The target was a DnaA-like protein from Chitinophaga.

Target sequence: MRKKIIFPCSRYPRLSEELMTRICSALQLRIEVLISGRNSKEVACARQVICHLFCSFSDLSFGQIGTLIGRSRPAVYYNNSEAIKHLQTKDQLFVNYWLKSIRIILKSMDELPLEMFEKKQYIRCK

Starting nanobody: QVQLQESGGGLVQAGGSLRLSCAASGSISSSNTAGWYRQAPGKQREFVAISSKRFTLYAGSVKGRFTISRDNAKNTVYLQMNSLEPEDTAVYYCNVDEGDDDYWGQGTQVTVSA

Here is the predicted structure of the unmutated complex.
């Protein structure tokens, strides 16, 4: 199993805030709308993408991701499960948001010193 | 403005290999991303691989079989495709983003026969 380089968001809380800000900007969504109770198709999709990306590219737990986006731990689990299904079925809105967001993730990783990243084998946030 | 030209496509039997090249008319050594996408007839464009300056990501269906690489001195992006399957048949497009703009090549056909 290949080791994954992930953001140490638990050690550096500003990383999670900066990533969320950049992702929301790329999706043309305000953070206030993401955290709110609004549930349009686009906002629901963005929450699913964000939950999945933080599970995949950070060391945050479901609970910590929930704190970041104003959602309960079970809601984060649900959103991540839905994201995985959408990637498998290639839902067009989800894939478009995911691709825009993954570019942000990769560019953000390029901007940080390599020694800041965790070198251990990736442990899923479940 | 960057112009992209793919080459290296063709007809190959299942299990075979191909190497695609994407030559750029301008510099691609910036901190932006480069990637490969594919589109089969009647289907939506599908992500294959993307690389940044230091990192790469692959679609699950090609992970372990395909390798993206870049030669910044030659302004060229490559896709090494091994263990090809008929399901890999598609037109392959390279993409480079720069700032808020995306640049796309015209595509190269890859056909994998059983």
């Amino acid at each position: 199993m290949r080791k994954k380089i992930i953001f140490p968001c638990s050690r550096y809380p500003r990383l999670s805030e900066e990533l969320m800000t950049r992702i929301c900007s790329a999706l043309q969504l305000r953070i206030e709308v993401l955290i709110s109770g609004r549930n349009s198709k686009e906002v629901a999709c963005a929450r699913q993408v964000i939950c999945h990306l933080f599970c995949s590219f950070s060391d945050l737990s479901f609970g910590q991701i929930g704190t970041l986006i104003g959602r309960s731990r079970p809601a984060v689990y649900y959103n991540n499960s839905e994201a995985i299904k959408h990637l498998q079925t290639k839902d067009q809105l989800f894939v478009n948001y995911w691709l825009k967001s993954i570019r942000i993730i990769l560019k953000s990783m390029d901007e940080l010193p390599l020694e800041m990243f965790e070198k251990k084998q990736y442990i899923r946030c479940k | 403005q960057v112009q992209l030209q793919e080459s290296g496509g063709g007809l190959v039997q299942a299990g075979g290999s191909l190497r695609l090249s994407c030559a750029a008319s301008g510099s691609i050594s910036s901190s932006n991303t480069a990637g490969w996408y594919r589109q089969a007839p009647g289907k939506q464009r599908e992500f294959v691989a993307i690389s940044s300056k230091r990192f790469t990501l692959y679609a699950g269906s090609v992970k372990g079989r395909f390798t993206i690489s870049r030669d910044n001195a030659k302004n060229t992006v490559y896709l090494q495709m091994n263990s090809l399957e008929p399901e890999d048949t598609a037109v392959y497009y390279c993409n480079v983003d720069e700032g808020d703009d995306d640049y796309w090549g015209q595509g190269t056909q890859v056909t994998v026969s059983a």

Every structure and every effect on binding described here came from computation, not from measurement.

The first candidate, Thr33Leu/Thr56Ala, gave a predicted gain and became the working design. In the binder's CDR1, Thr33 had rested against target Lys107, and leucine reached Arg103 as well, plausibly covering the greasy stems of both side chains. Position 56, in CDR2, made no lasting contact either way, so leucine was the likelier contributor.

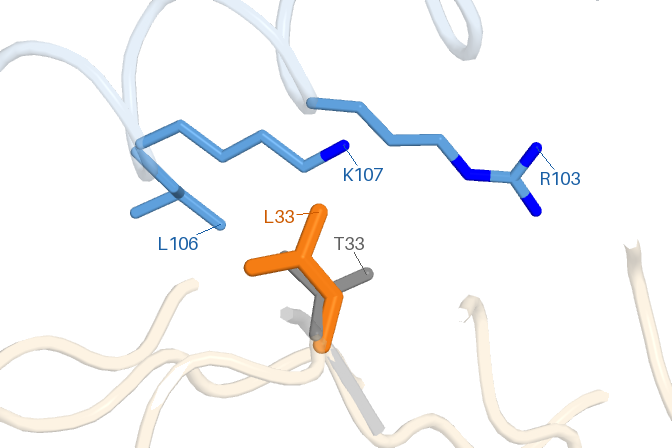
Thr33Leu, with the old side chain in gray, the new one in orange, and target Arg103, Leu106 and Lys107 in blue. Each close-up shows one of several predicted models, with close polar atoms joined by dashes; only those that persist from model to model count as bonds in the text.

Leu33Phe/Phe55Leu ranked far lower. The new ring at 33 added target Leu106, but in CDR2, leucine at 55 gave up target Ile5, Asp110 and Leu114, keeping Met109 and picking up Leu106. Next door, binder Arg54 lost its salt bridge to Asp110. Either mutation could have been responsible.

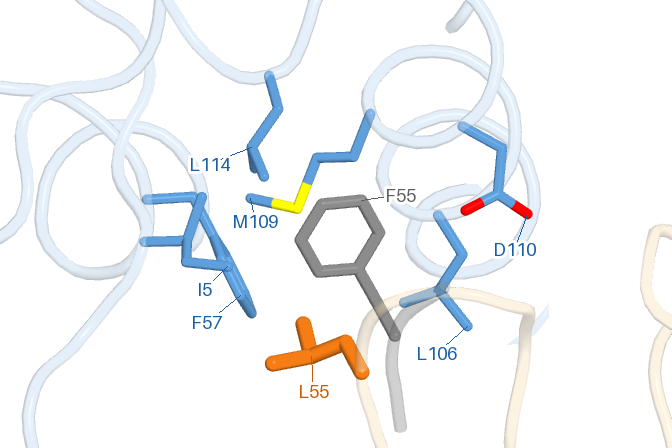
Phe55Leu among target Ile5, Leu106, Met109, Asp110 and Leu114.

With Leu57Trp/Asp102Thr, the modelled interaction was essentially unchanged, and neither mutation was kept. Tryptophan in CDR2 held on to target Ile102 and traded target Phe57 and Leu106 for Trp98, while threonine in CDR3 gave up a salt bridge to target Arg103. Both effects may have been small, or they may have cancelled.

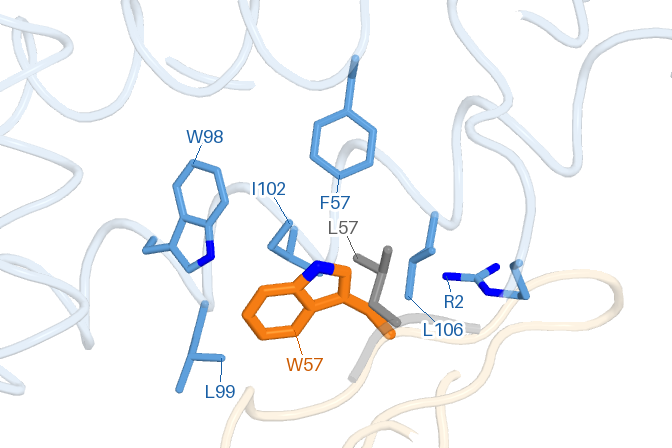
Leu57Trp near target Phe57, Trp98, Ile102 and Leu106.

Ile50Phe/Arg54Leu, both in CDR2, brought a large predicted loss. Phe50 extended its reach from target Leu106 to Ile102 and Arg103. Leucine, however, could not replace Arg54's salt bridge to target Asp110 or its hydrogen bonds to the target backbone at Met109, Asp110 and Leu112. Losing that polar network was a likely cause, though the extra bulk at 50 could also have mattered.

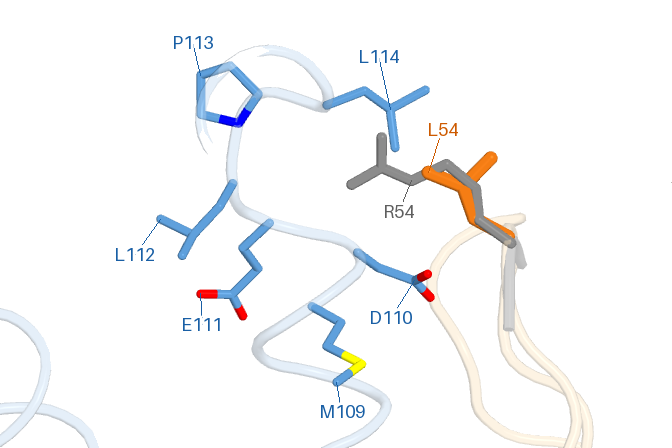
Arg54Leu beside target Met109, Asp110, Leu112 and Leu114.

Ser52Val/Asn95Gln was predicted to bind far more weakly. In CDR2, Ser52 had touched target Leu106 and hydrogen-bonded to Asp110, while Asn95 in CDR3 had bonded to target Arg103. The candidate could not be placed reliably, so its contacts were unknown, but valine had no hydroxyl to offer Asp110.

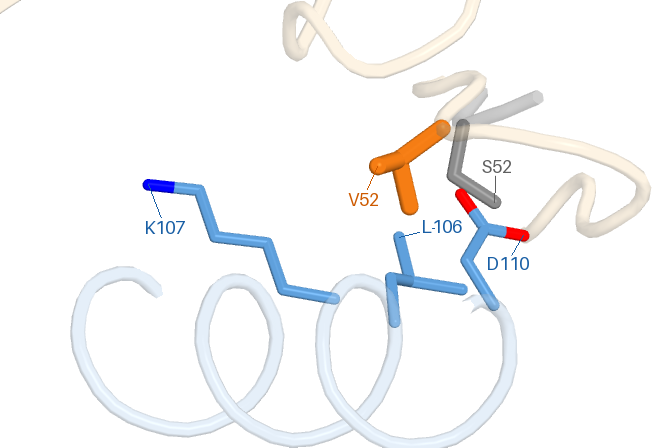
Ser52Val laid onto the working design's pose, with target Leu106, Lys107 and Asp110.

The CDR3 pair Asp97Tyr/Asp102Leu was computed to be strongly unfavorable. The aspartates had formed salt bridges with target Lys107 and Arg103, respectively. Tyr97 now leaned on Arg103, Leu102 found no steady partner, and the binder shifted, with its Tyr37 and Asn95 losing hydrogen bonds to Arg103. Removing both acids probably left this basic patch poorly matched.

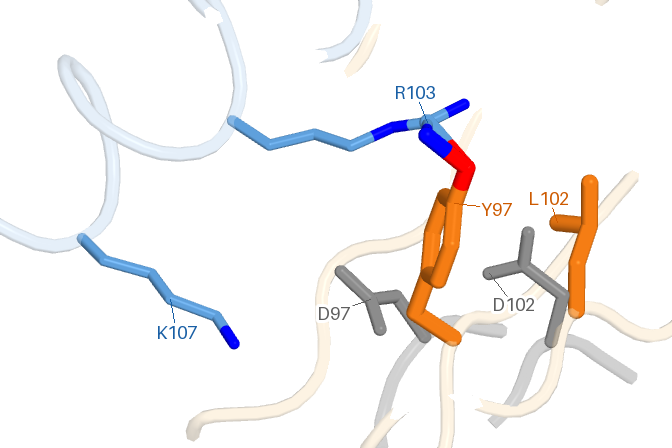
Asp97Tyr/Asp102Leu opposite target Arg103 and Lys107.

Phe55Leu/Asn95Arg ranked about level with the working design and was set aside. Leu55 again let go of target Ile5, Asp110 and Leu114, while Arg95 lay against target Arg103 despite their shared positive charge. These contacts did not readily explain the tie. It did suggest that Phe33 had been the problem in Leu33Phe/Phe55Leu, unless Arg95 was compensating here.

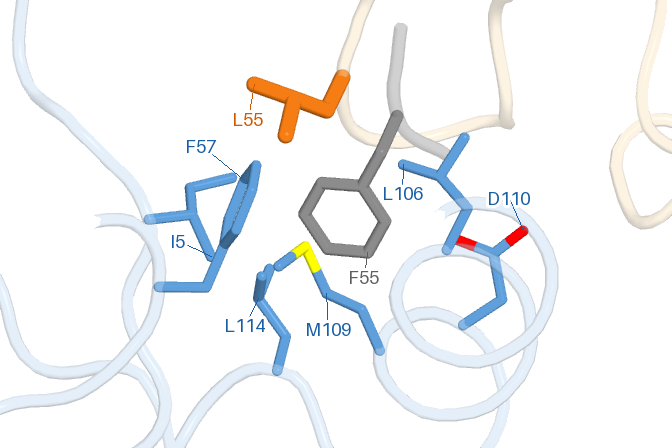
Phe55Leu with target Ile5, Phe57, Leu106, Met109 and Leu114.

With Lys53Arg/Leu57Val, both in CDR2, the modelled interaction got stronger, and the pair was carried forward. Arg53 kept the hydrogen bond from its own backbone to target Asp110 and added one to that residue's backbone. Valine, though smaller than leucine, retained target Phe57, Ile102 and Leu106 and also met Trp98. A compact branched side chain seemed to suit this hydrophobic patch, but the two effects could not be separated.

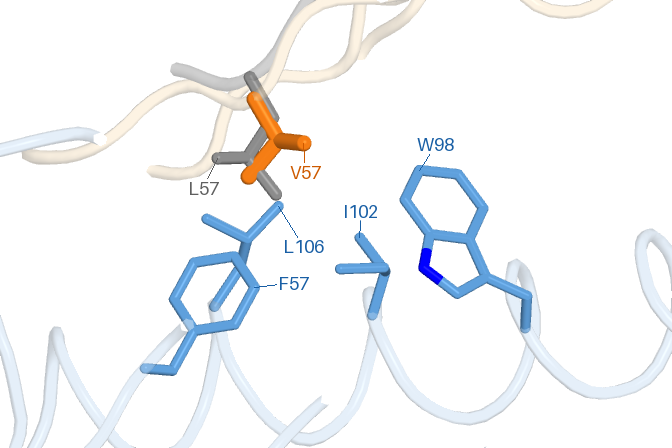
Leu57Val against target Phe57, Trp98, Ile102 and Leu106.

Ala34Met/Asp97Phe was predicted to bind more tightly and became the working design. Met34, in CDR1, made no steady contact with the target, like the alanine before it. Asp97, by then paired with target Arg103, gave way to a ring lying across Arg103 and Lys107, while binder Asp102 took up the salt bridge. One acid may have sufficed, freeing position 97 to cover the nonpolar stems, although an indirect effect of Met34 remained possible.

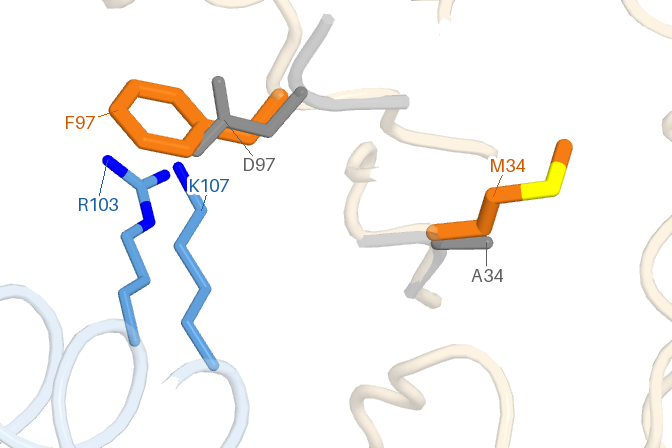
Ala34Met/Asp97Phe with target Arg103 and Lys107.

Ser52Arg/Phe97Pro ranked lower. Arg52 gained a salt bridge to target Glu111 and hydrogen bonds to the target backbone, but serine's bond to Asp110 disappeared, as did those from the backbones of binder Arg53 and Arg54. Proline kept target Arg103 and lost Lys107. The new polar contacts apparently did not repay what was disturbed.

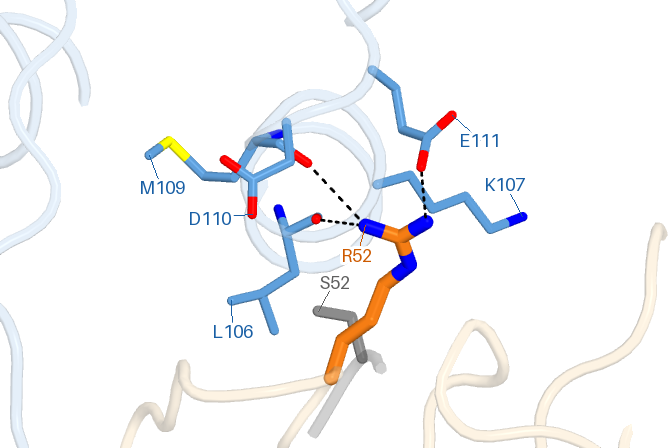
Ser52Arg near target Leu106, Met109, Asp110 and Glu111.

For Arg54Ser/Asn95Arg, the predicted loss was large. No trustworthy model of the complex emerged. Asn95 had only grazed target Arg103, and arginine there had appeared in an earlier tie, so suspicion fell on Ser54, too short and uncharged to reproduce arginine's hold around target Asp110.

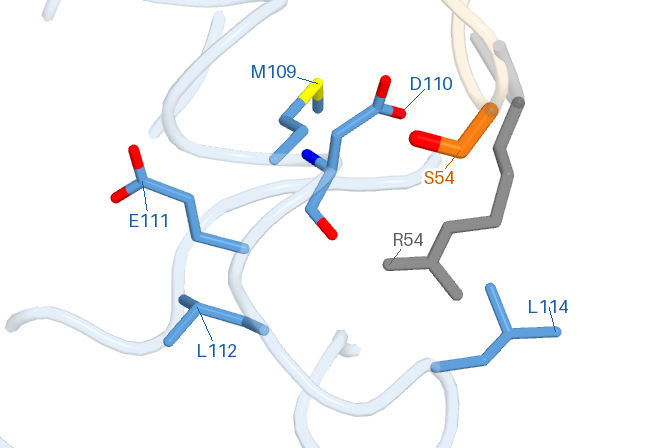
Arg54Ser superimposed on the working design's pose, with target Met109, Asp110 and Leu112.

Asn95Gln/Asp102Tyr made the modelled interaction weaker. Gln95 had no steady partner, and Tyr102 replaced the salt bridge to target Arg103 with a hydrogen bond and close contact. With Asp97 already gone, the charge at 102 may have mattered more than when threonine was tried.

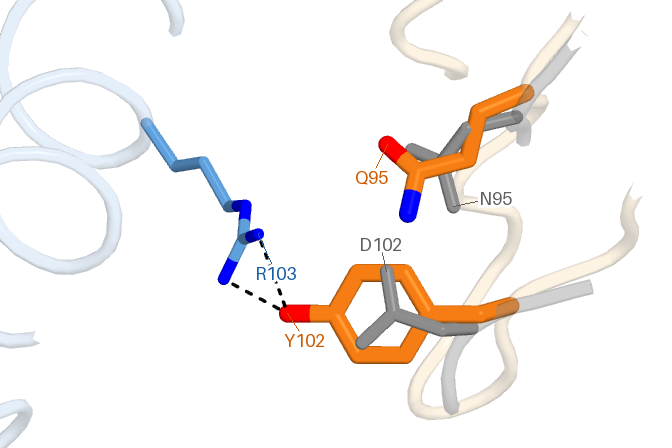
Asn95Gln/Asp102Tyr beside target Arg103.

Leu33Phe/Ile50Arg was computed to be highly unfavorable. Leu33 had covered target Arg103 and Lys107, and Ile50 had sat on Leu106, but the new arrangement was too uncertain to read. Crowding at 33 and a positive charge near an already basic helix were both plausible causes.

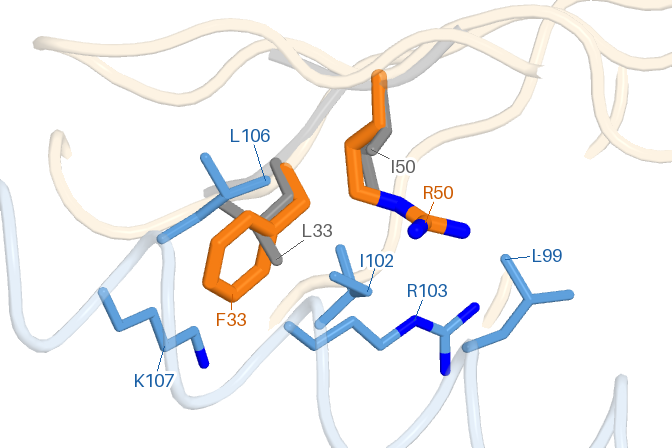
Leu33Phe/Ile50Arg laid onto the working design's pose, with target Arg103, Leu106 and Lys107.

Ser52Val/Phe97Asp ranked much lower. Like the earlier Val52 candidate, it had no dependable binding geometry. It removed the ring that had covered target Arg103 and Lys107, but earlier working designs had managed with Asp97, which pointed to valine and the missing hydrogen bond to target Asp110.

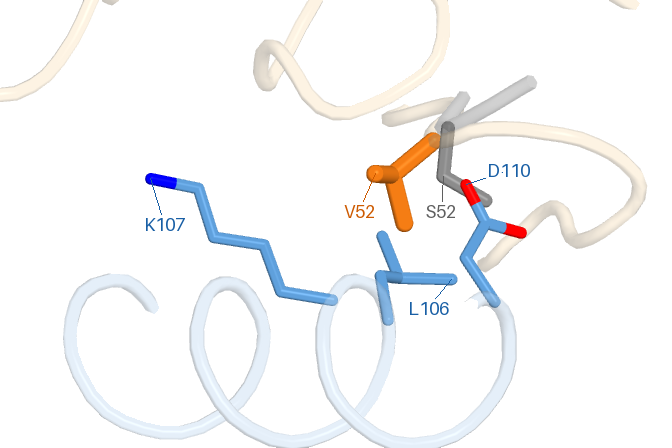
Ser52Val overlaid on the working design's pose, near target Leu106, Lys107 and Asp110.

A predicted loss followed Phe55Ser/Phe97Met. Phe55 had nestled among target Ile5, Met109, Asp110, Leu114 and Phe117, whereas serine merely brushed Leu106 and Met109, and binder Arg54 lost its salt bridge. Met97 kept target Arg103 but not Lys107. Reduced nonpolar coverage at either site could have accounted for the result.

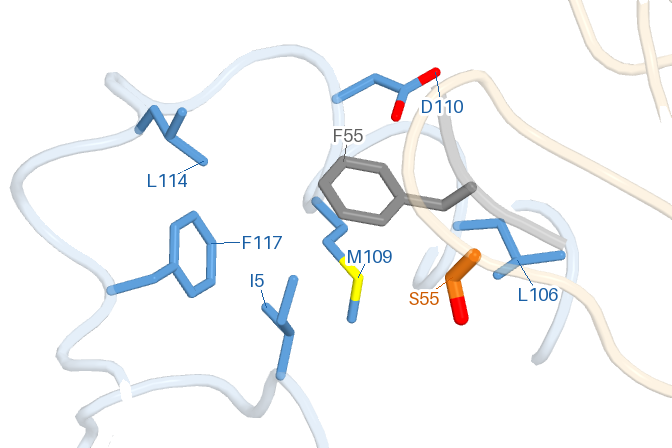
Phe55Ser among target Ile5, Met109, Leu114 and Phe117.

Leu33Trp/Ile50Trp was predicted to bind much more weakly. The modelling settled on no convincing complex. Two tryptophans were probably too bulky where leucine and isoleucine had fitted against target Arg103, Leu106 and Lys107.

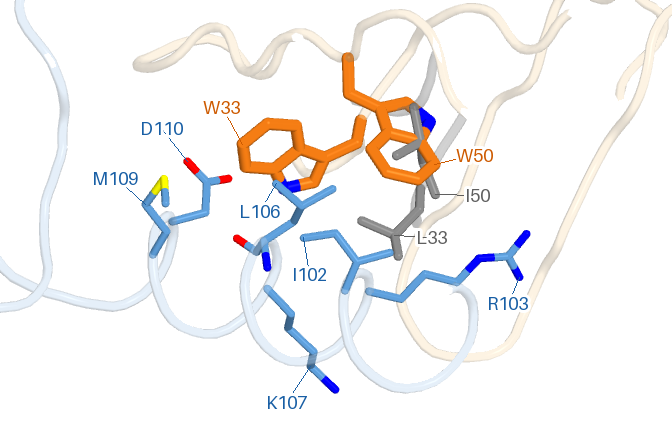
Leu33Trp/Ile50Trp placed on the working design's pose, with target Ile102, Arg103, Leu106 and Lys107.

The best design overall carried Thr33Leu/Ala34Met/Lys53Arg/Thr56Ala/Leu57Val/Asp97Phe. It ranked far higher than the starting nanobody, and its interface was predicted with confidence.

Final sequence: QVQLQESGGGLVQAGGSLRLSCAASGSISSSNLMGWYRQAPGKQREFVAISSRRFAVYAGSVKGRFTISRDNAKNTVYLQMNSLEPEDTAVYYCNVFEGDDDYWGQGTQVTVSA

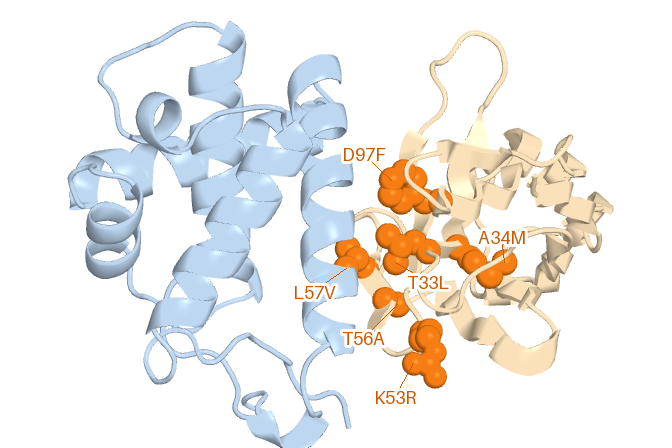
The final complex, with the target in pale blue, the binder in pale orange and the mutated side chains as orange spheres.

So what did this target want from a binder? The predictions favored a polar grip around target Asp110, with a small hydroxyl side chain at binder position 52, Arg53 bonding through its backbone, and Arg54 supplying a salt bridge and hydrogen bonds to the target backbone. Beside it they favored hydrophobic cover: binder Phe55 against Met109, Leu114 and their neighbors, Ile50 on Leu106, and a compact Val57 at the patch around Trp98 and Ile102. Target Arg103 and Lys107 were best met by nonpolar Leu33 and Phe97, with an acid retained at 102. In the binder's framework, Glu46 paired with target Lys90 and Phe47 lay on Trp98 and Leu99, though neither was varied.

Because mutations came in pairs, the warnings remained inferences. The predictions disfavored replacing Arg54, putting valine or arginine at 52, placing aromatic rings at 33 or 50 or arginine at 50, shrinking Phe55 to serine, and leaving target Arg103 and Lys107 without an acidic partner.